Target, a DinB family protein: MDLTVHFQLLARYNRIANERLYSTCACLNDAEYRKQRPGSFGSIHGLLNHILLGDRRWMGLFEEGQRATPPLGQILYDDFASLRSARVREDARIEAFFSDLDVGFWGRSFPYTNNQGKDYIESAHVACSHLFNHQTHHRGQVHIMLSQAEVAPPALDLHRIINP

Starting minibinder: QYRRSRRSREYFAKVDRLSDEADQMFAEMRKNGGTDEDFARYAAVKERLREALREAIKNGSPSERKIYQRLLAALR

A model of the two together, with the target as the first chain:
């Protein structure tokens, strides 16, 4: 199995995991959705916006050679329905990107400058791994916050989503 | 593949922009109320979005076609 096929699997998992997570988040009242809790990005609302921000920054780098550069804590969509719609479209963008990816992509490296002005070079393999790892990390944070809001978190095990 | 270049990105960008526009119009009407003309403008943007999705489906690779078909089905 080559890298493109591997990341196609991860992109498919990512879409389904997000569909489940957002469907569960849609059950929250607005107060619980926005409630400030200990941890990064403050709330379920803040975490869901941050995950999308991260994806847009990586996809901009991969597709355009440039990162979108809003502040890391920016709220992209205050309205949950608008955020959910944007999540669905970004997951489609990610799946489309890997579906027809040229194998030469895996030989690329991506120079960029972080928010502190430090320069980095990321290999395509590492950058794509981080795209999905970053989402999984923060989905885990949302998952526990759902339990704290007394909403049953969705099942997100990769092998059960791929092979139900 | 290498053709997943400017043209493919342009199809997504148009779909993404029209979706954002429709969502913003709906959110505003929910927050502040909407006139019959507001709802007519919203419906017109939704129809332009459907046409953009049909164009992406027509011109996409087999894999892209399936992805855009899923997006179109979710609109109704």
């Amino acid at each position: 199995m080559d890298l493109t096929v591997h990341f196609q699997l991860l992109a498919r998992y990512n879409r389904i995991a997000n569909e489940r997570l957002y469907s569960t988040c849609a059950c929250l009242n607005d107060a619980e959705y926005r409630k400030q809790r200990p941890g990064s990005f403050g709330s379920i609302h803040g975490l869901l916006n941050h995950i999308l921000l991260g994806d847009r920054r990586w996809m901009g780098l991969f597709e355009e050679g440039q990162r979108a550069t809003p502040p890391l804590g920016q709220i992209l969509y205050d309205d949950f329905a608008s955020l959910r719609s944007a999540r669905v479209r970004e997951d489609a963008r990610i799946e489309a990107f890997f579906s027809d990816l040229d194998v030469g992509f895996w030989g690329r490296s991506f120079p960029y400058t972080n928010n502190q002005g430090k320069d980095y070079i990321e290999s395509a393999h590492v950058a794509c791994s981080h795209l999905f790892n970053h989402q999984t990390h923060h989905r885990g944070q949302v998952h526990i916050m759902l339990s704290q809001a007394e909403v049953a978190p969705p099942a997100l095990d990769l092998h059960r989503i791929i092979n139900p | 593949q290498y053709r997943r270049s400017r043209r493919s990105r342009e199809y997504f960008a148009k779909v993404d922009r029209l979706s954002d526009e429709a969502d913003q119009m709906f959110a505003e009407m929910r927050k502040n109320g909407g006139t019959d003309e507001d709802f007519a403008r919203y419906a017109a943007v939704k129809e332009r979005l459907r046409e953009a999705l049909r164009e992406a489906i027509k011109n996409g690779s087999p894999s892209e076609r399936k992805i855009y078909q899923r997006l179109l089905a979710a609109l109704r």

All structures and binding outcomes here are computed rather than measured, and may be mistaken.

Round 1. Binder Ala13, in helix 1, has no steady contact with the target. What is the expected binding outcome of Ala13→Asn?

Result: Probably improved binding, and this becomes the running best. Asn13 only grazes target Glu64, so a polar side chain may suit this spot, though the evidence is thin.

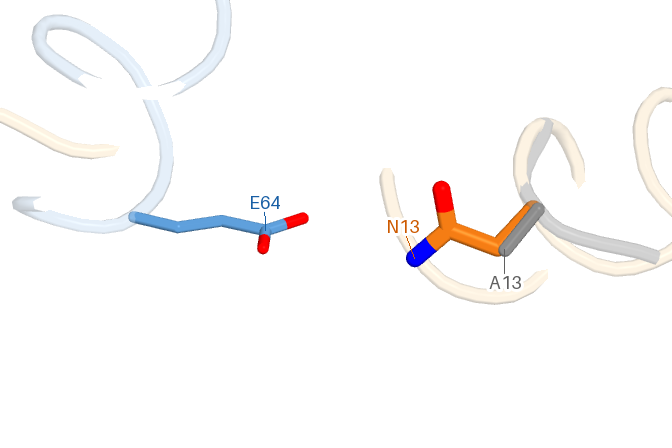
Ala13→Asn beside target Glu64, with the old side chain gray, the new one orange and target residues blue. Here and below, any dashes link polar atoms that lie close in one sampled model; the text counts only contacts that most of the models share.

Round 2. Binder Tyr2, in the opening loop, rests on target Phe105 and Arg108. Compare the Tyr2→Pro variant with the running best: which is predicted to bind more tightly?

Result: Neither; they look equivalent, and Tyr2 stays. Proline gives up both contacts, suggesting that they contribute little.

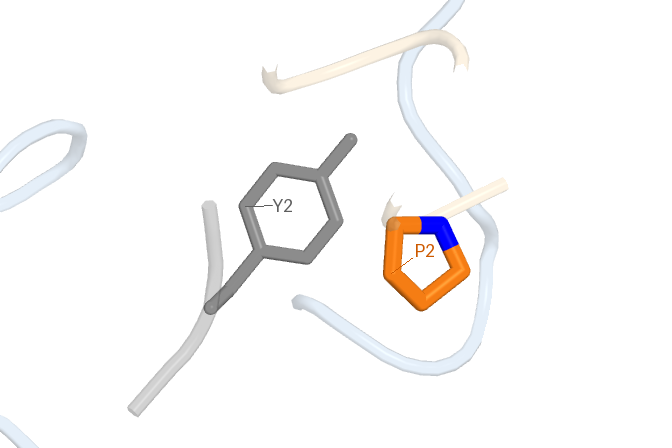
Tyr2→Pro, with the old binder laid onto the new pose and no target residue near enough to draw.

Round 3. Binder Asp16, in helix 1, forms a salt bridge with target Arg89. How does Asp16→Leu stack up against the running best on predicted binding?

Result: Far behind it, and the binder cannot be placed reliably. Leucine has no charge to pair with arginine, which likely explains the drop.

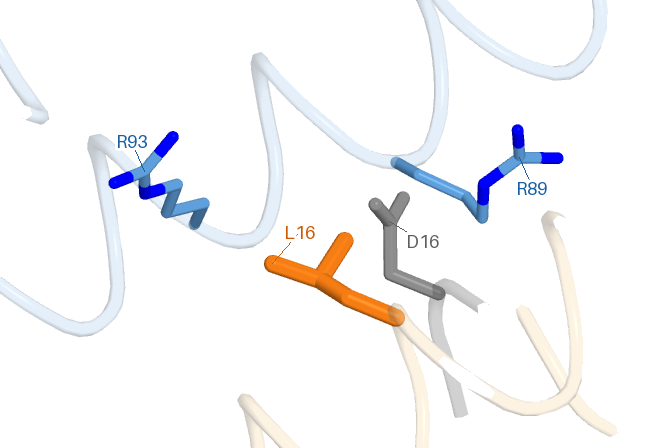
Asp16→Leu with target Arg89 and Arg93.

Round 4. Binder Gln1 has no steady target partner, while binder Glu64, in helix 3, sits near the like-charged target Asp100. Going by predicted binding, would I regret ordering Gln1→Arg with Glu64→Asp?

Result: Probably; modelled binding gets much worse, with no trustworthy pose. Aspartate keeps the negative charge on a shorter side chain, but neither replacement can be singled out.

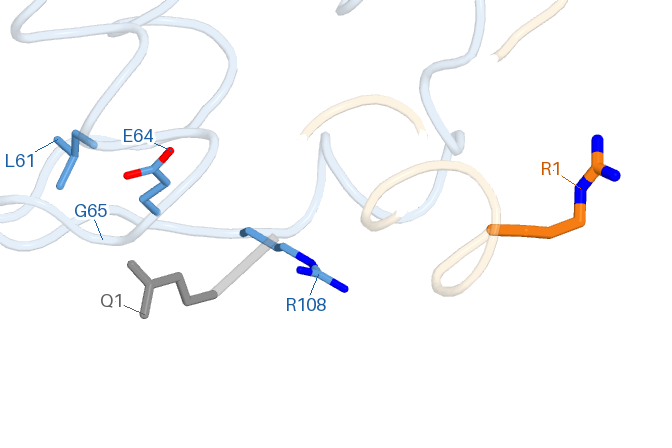
Gln1→Arg laid onto the earlier pose, with target Leu61, Glu64, Gly65 and Arg108.

Round 5. Binder Arg9, in helix 1, lies against target Glu63. Does Arg9→Glu cost us anything in predicted binding?

Result: Yes, a great deal, and no convincing complex emerges. The new carboxylate is plausibly repelled by target Glu63 and Glu64.

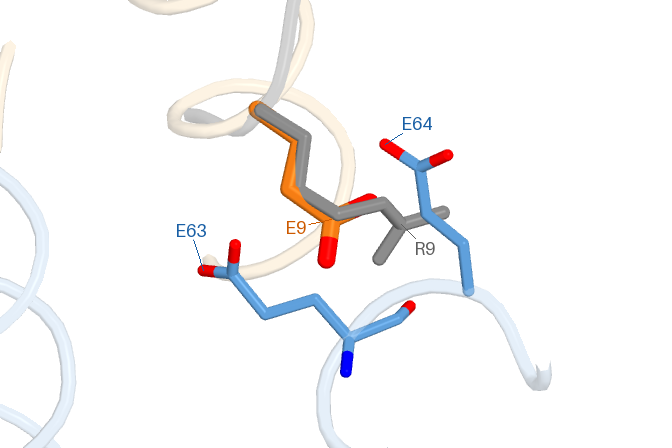
Arg9→Glu laid onto the earlier pose, with target Glu63 and Glu64.

Round 6. Binder Arg3, in the opening loop, makes no lasting contact, and Arg9 still meets target Glu63. What is the expected binding outcome of Arg3→Phe with Arg9→Ile?

Result: Probably improved binding; both join the running best. Phe3 settles against target Phe62, Glu63 and Phe97, and Ile9 against target Glu63 and Glu64. Binder Tyr2 gains a backbone hydrogen bond to target Asp102, although binder Arg4 nears the like-charged target Arg93. Covering an aromatic patch may help, but the credit belongs to the pair.

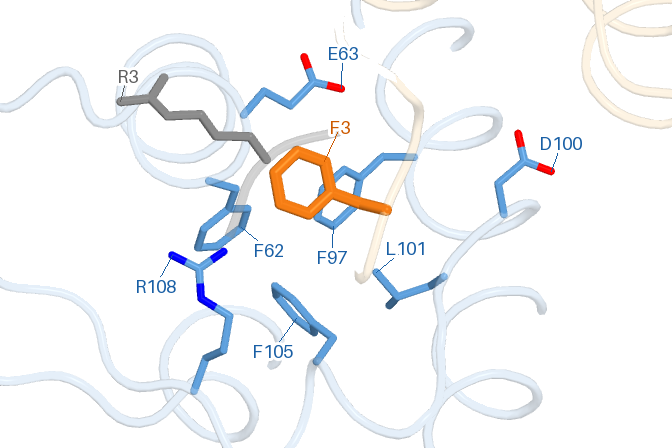
Arg3→Phe, with the old binder laid onto the new pose, near target residues including Phe62, Glu63 and Phe97.

Round 7. Binder Met25, in helix 1, does not steadily touch the target. Compare the Met25→Leu variant with the running best: which is predicted to bind more tightly?

Result: The running best. Leu25 makes no steady contact either, so the contacts do not explain the loss.

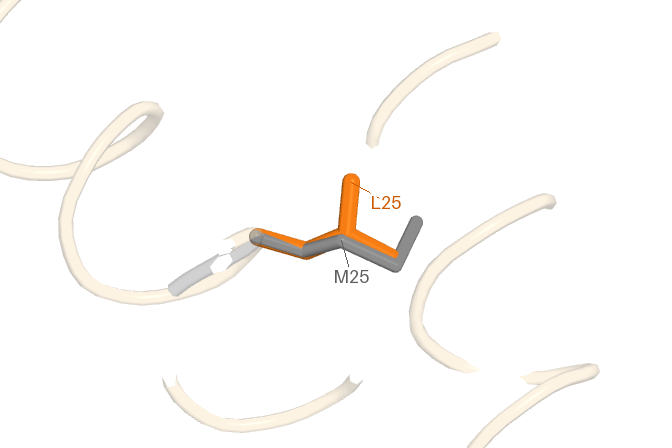
Met25→Leu, with no target residue near enough to draw.

Round 8. Binder Phe3 touches target Phe62, Glu63 and Phe97. Binder Arg70, in helix 3, pairs with target Glu95 while lying against the like-charged target Arg15. How does Phe3→Leu with Arg70→Met stack up against the running best on predicted binding?

Result: Far behind it. Neither new side chain holds a contact, and binder Tyr2 loses its backbone hydrogen bond, though binder Asp16 gains a salt bridge to target Arg56. Losing the aromatic packing, the Glu95 pairing or both could be responsible.

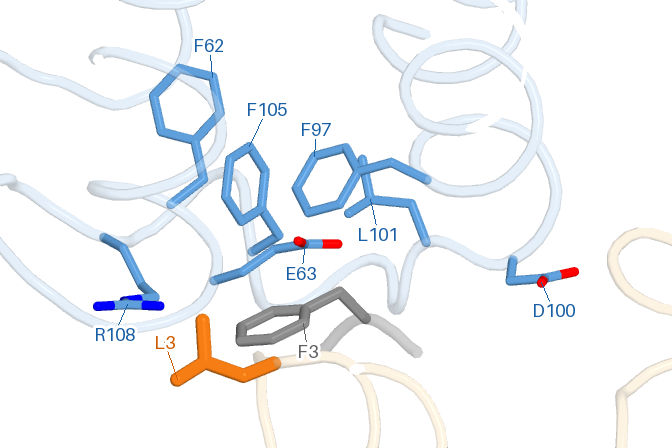
Phe3→Leu near target residues including Phe62, Glu63 and Phe97.

Round 9. Binder Phe12, in helix 1, lies against target Arg89 and Arg93, and binder Glu64 against target Asp100. Going by predicted binding, would I regret ordering Phe12→Trp with Glu64→Ala?

Result: Probably; computed binding falls sharply. Trp12 adds contact with target Ala92, Ala64 removes a like-charge pairing, and binder Ser63 hydrogen-bonds to target Ser99 and Asp100. However, the opening loop loses contacts with target Ala96, Asp102 and Gly104, so the pair may shift the binder unfavorably.

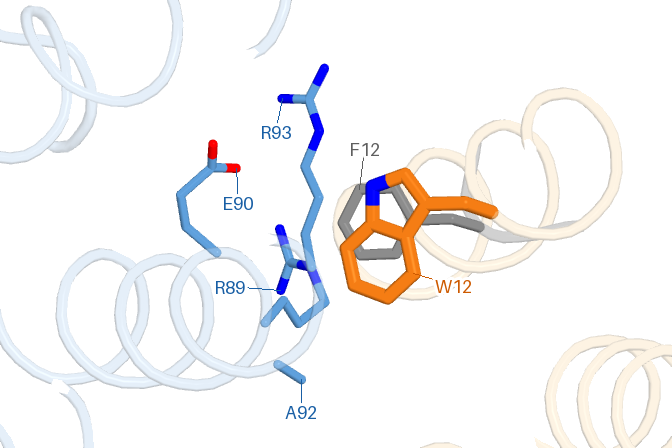
Phe12→Trp with target Arg89, Glu90, Ala92 and Arg93.

Round 10. Binder Phe12 still rests on target Arg89 and Arg93. Does Phe12→Leu cost us anything in predicted binding?

Result: Yes, a lot, and the pose becomes uncertain. A flat ring of this size may fit against the two arginines better than a branched side chain does.

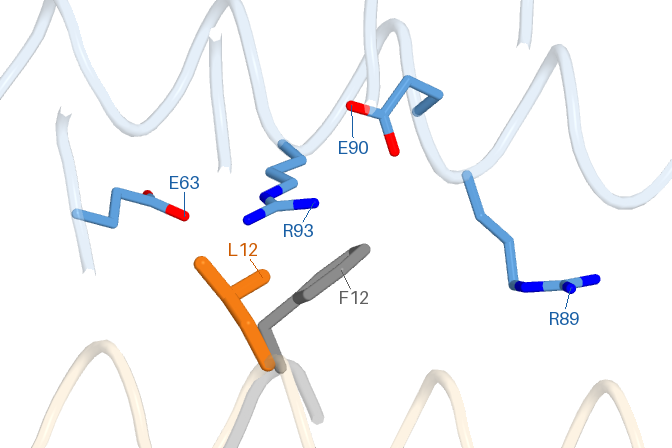
Phe12→Leu with target Glu63, Arg89, Glu90 and Arg93.

Round 11. Binder Tyr2 touches target Asp102, Gly104, Phe105 and Arg108, and binder Asp16 pairs with target Arg89. What is the expected binding outcome of Tyr2→Lys with Asp16→Leu?

Result: Probably greatly diminished binding, with no dependable pose. Round 3 suggests that losing Asp16 is enough, leaving the lysine's effect unknown.

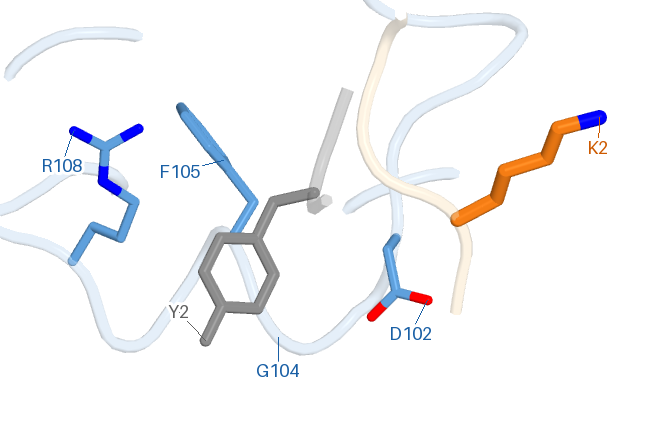
Tyr2→Lys laid onto the earlier pose, with target Asp102, Gly104, Phe105 and Arg108.

Round 12. Binder Tyr2 keeps those contacts, while Phe12 and Ser19, in helix 1, both meet target Arg89. Compare the variant carrying Tyr2→Gln, Phe12→Arg and Ser19→Gly with the running best: which is predicted to bind more tightly?

Result: The running best, by a wide margin; the variant finds no reliable placement. Putting arginine beside target Arg89 and Arg93 is a plausible cause, though it is not tested alone.

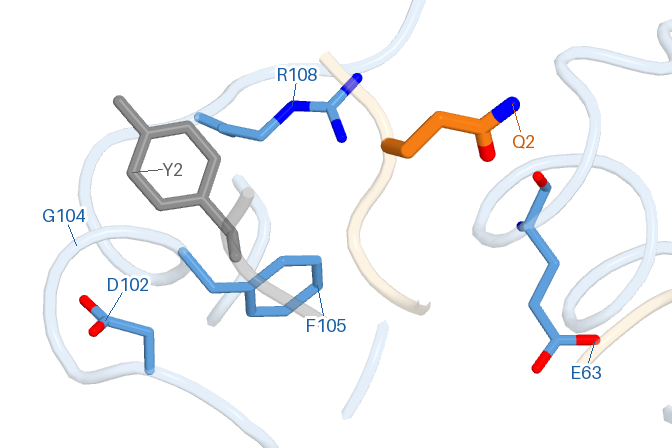
Tyr2→Gln laid onto the earlier pose, with target Glu63, Asp102, Gly104, Phe105 and Arg108.

Round 13. Binder Ser19 touches target Arg89, whereas binder Arg48 (helix 2) and Ala74 (helix 3) have no steady partners. How does the variant with Ser19→Gly, Arg48→Gln and Ala74→Leu stack up against the running best on predicted binding?

Result: Ahead of it, and all three are kept. Gly19 just brushes target Arg89, Leu74 grazes target Val88, and Gln48 stays off the interface. Binder Leu71 now also meets Val88, while binder Asp20 loses its salt bridge to Arg89. Extra hydrophobic packing may outweigh that loss, but no replacement is isolated.

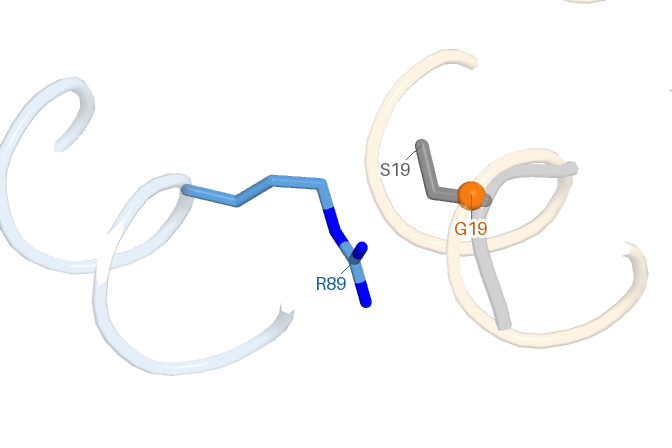
Ser19→Gly beside target Arg89.

Round 14. Binder Ala27, in helix 1, skims target Asp79 and Ser82, and binder Ser61, in a loop, hydrogen-bonds to target Asp100. Going by predicted binding, would I regret ordering Ala27→Val with Ser61→Thr?

Result: No, modelled binding improves, making this the running best. Val27 presses against Asp79, and Thr61 keeps the hydrogen bond while adding packing on Asp100. Salt bridges form from binder Arg6 to target Glu64 and from binder Asp20 to target Arg89. The slightly larger side chains may together fill gaps.

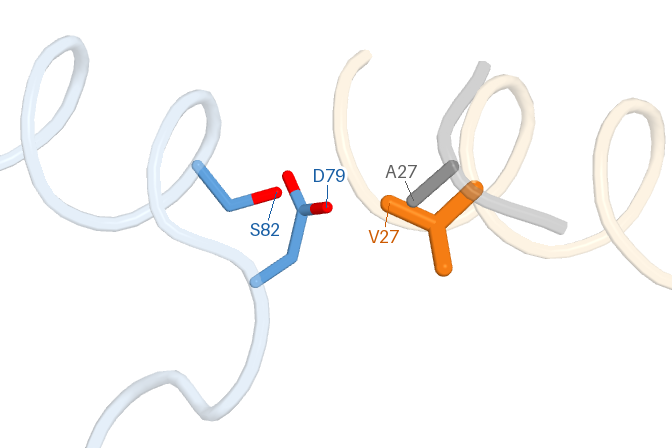
Ala27→Val with target Asp79 and Ser82.

Round 15. Binder Asp16 pairs with target Arg89, and binder Met29, also in helix 1, has no steady contact. Does Asp16→Leu with Met29→Ile cost us anything in predicted binding?

Result: Yes, it weakens. Leu16 lies against target Arg89 and Arg93, Ile29 finds no partner, and binder Asp23 loses its hydrogen bond to target Ser85. Packing seems a poor substitute for the salt bridge.

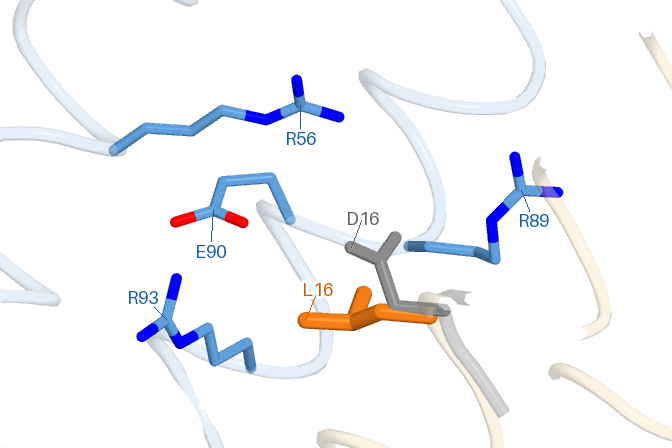
Asp16→Leu with target Arg56, Arg89, Glu90 and Arg93.

Round 16. Binder Gln1 now grazes target Asp102, and binder Arg30, in helix 1, forms a salt bridge with target Asp79. What is the expected binding outcome of Gln1→Ser with Arg30→Lys?

Result: Probably unchanged binding, so the running best stands. Ser1 has no steady contact and Lys30 hardly reaches Asp79, suggesting that this salt bridge is dispensable.

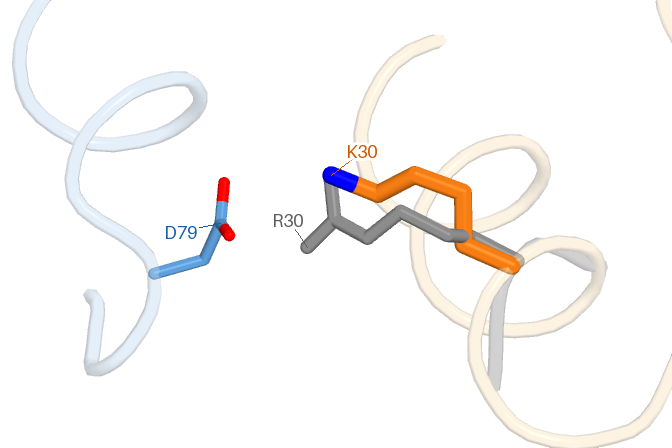
Arg30→Lys beside target Asp79.

Round 17. Binder Tyr2 rests on target Gly104, Phe105 and Arg108. Compare the Tyr2→Gln variant with the running best: which is predicted to bind more tightly?

Result: Neither; they look level, and Tyr2 stays. Gln2 drops those contacts, and binder Arg6 loses its salt bridge to target Glu64. As with proline, the ring appears to matter little.

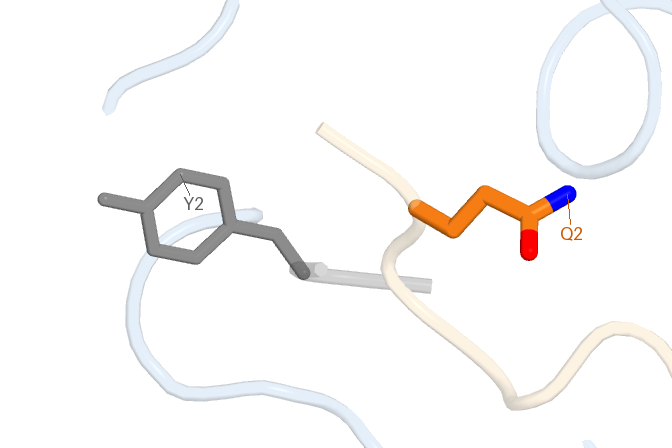
Tyr2→Gln, with the old binder laid onto the new pose and no target residue near enough to draw.

Round 18. Binder Asp16 still pairs with target Arg89. How does Asp16→Leu alone stack up against the current running best on predicted binding?

Result: Far behind it. Leu16 again meets target Arg89 and Arg93, while binder Arg6 and Ile9 lose contact with target Glu64. The missing negative charge is the likely cause. The contacts do not clearly explain why the drop is milder alongside Met29→Ile.

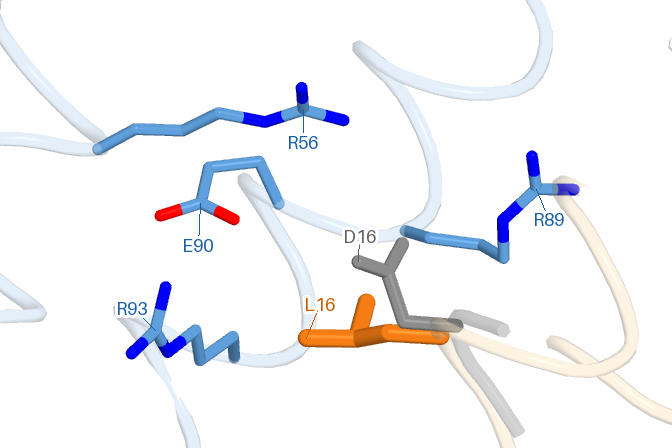
Asp16→Leu with target Arg56, Arg89, Glu90 and Arg93.

The best design overall comes from round 14 and is predicted to bind far better than the start, with a confidently modelled interface. It carries Arg3→Phe, Arg9→Ile, Ala13→Asn, Ser19→Gly, Ala27→Val, Arg48→Gln, Ser61→Thr and Ala74→Leu.

Final sequence: QYFRSRRSIEYFNKVDRLGDEADQMFVEMRKNGGTDEDFARYAAVKEQLREALREAIKNGTPSERKIYQRLLALLR

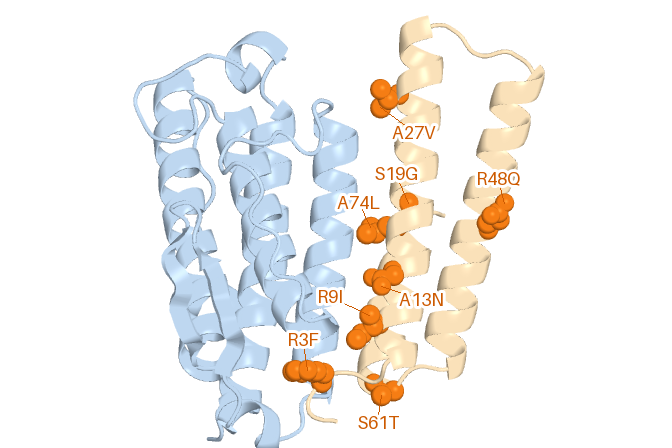
The final complex, with the target pale blue, the binder pale orange and side chains that differ from the start as orange spheres.

The predictions favor a binder that surrounds target Arg89 with acidic side chains at positions 16, 20 and 23, and lays Phe12 against target Arg89 and Arg93. Asp16 and Phe12 have the strongest support, since replacing either alone with leucine is very costly.

Combined replacements suggest an aromatic ring at binder position 3, which ends up against target Phe105, Arg108 and Phe110, and branched side chains at 9, 27 and 61, with a hydroxyl at 61 for target Asp100. In helix 3, binder Ile67 and Leu71 supply hydrophobic packing around target Ala92, and binder Arg70 pairs with target Glu95, though none is tested alone. Binder position 2 appears tolerant, and 30 seems to accept lysine.

The predictions argue against an acid at binder position 9, leucine at 12, 16 or 25, and giving up Phe3 and Arg70 together.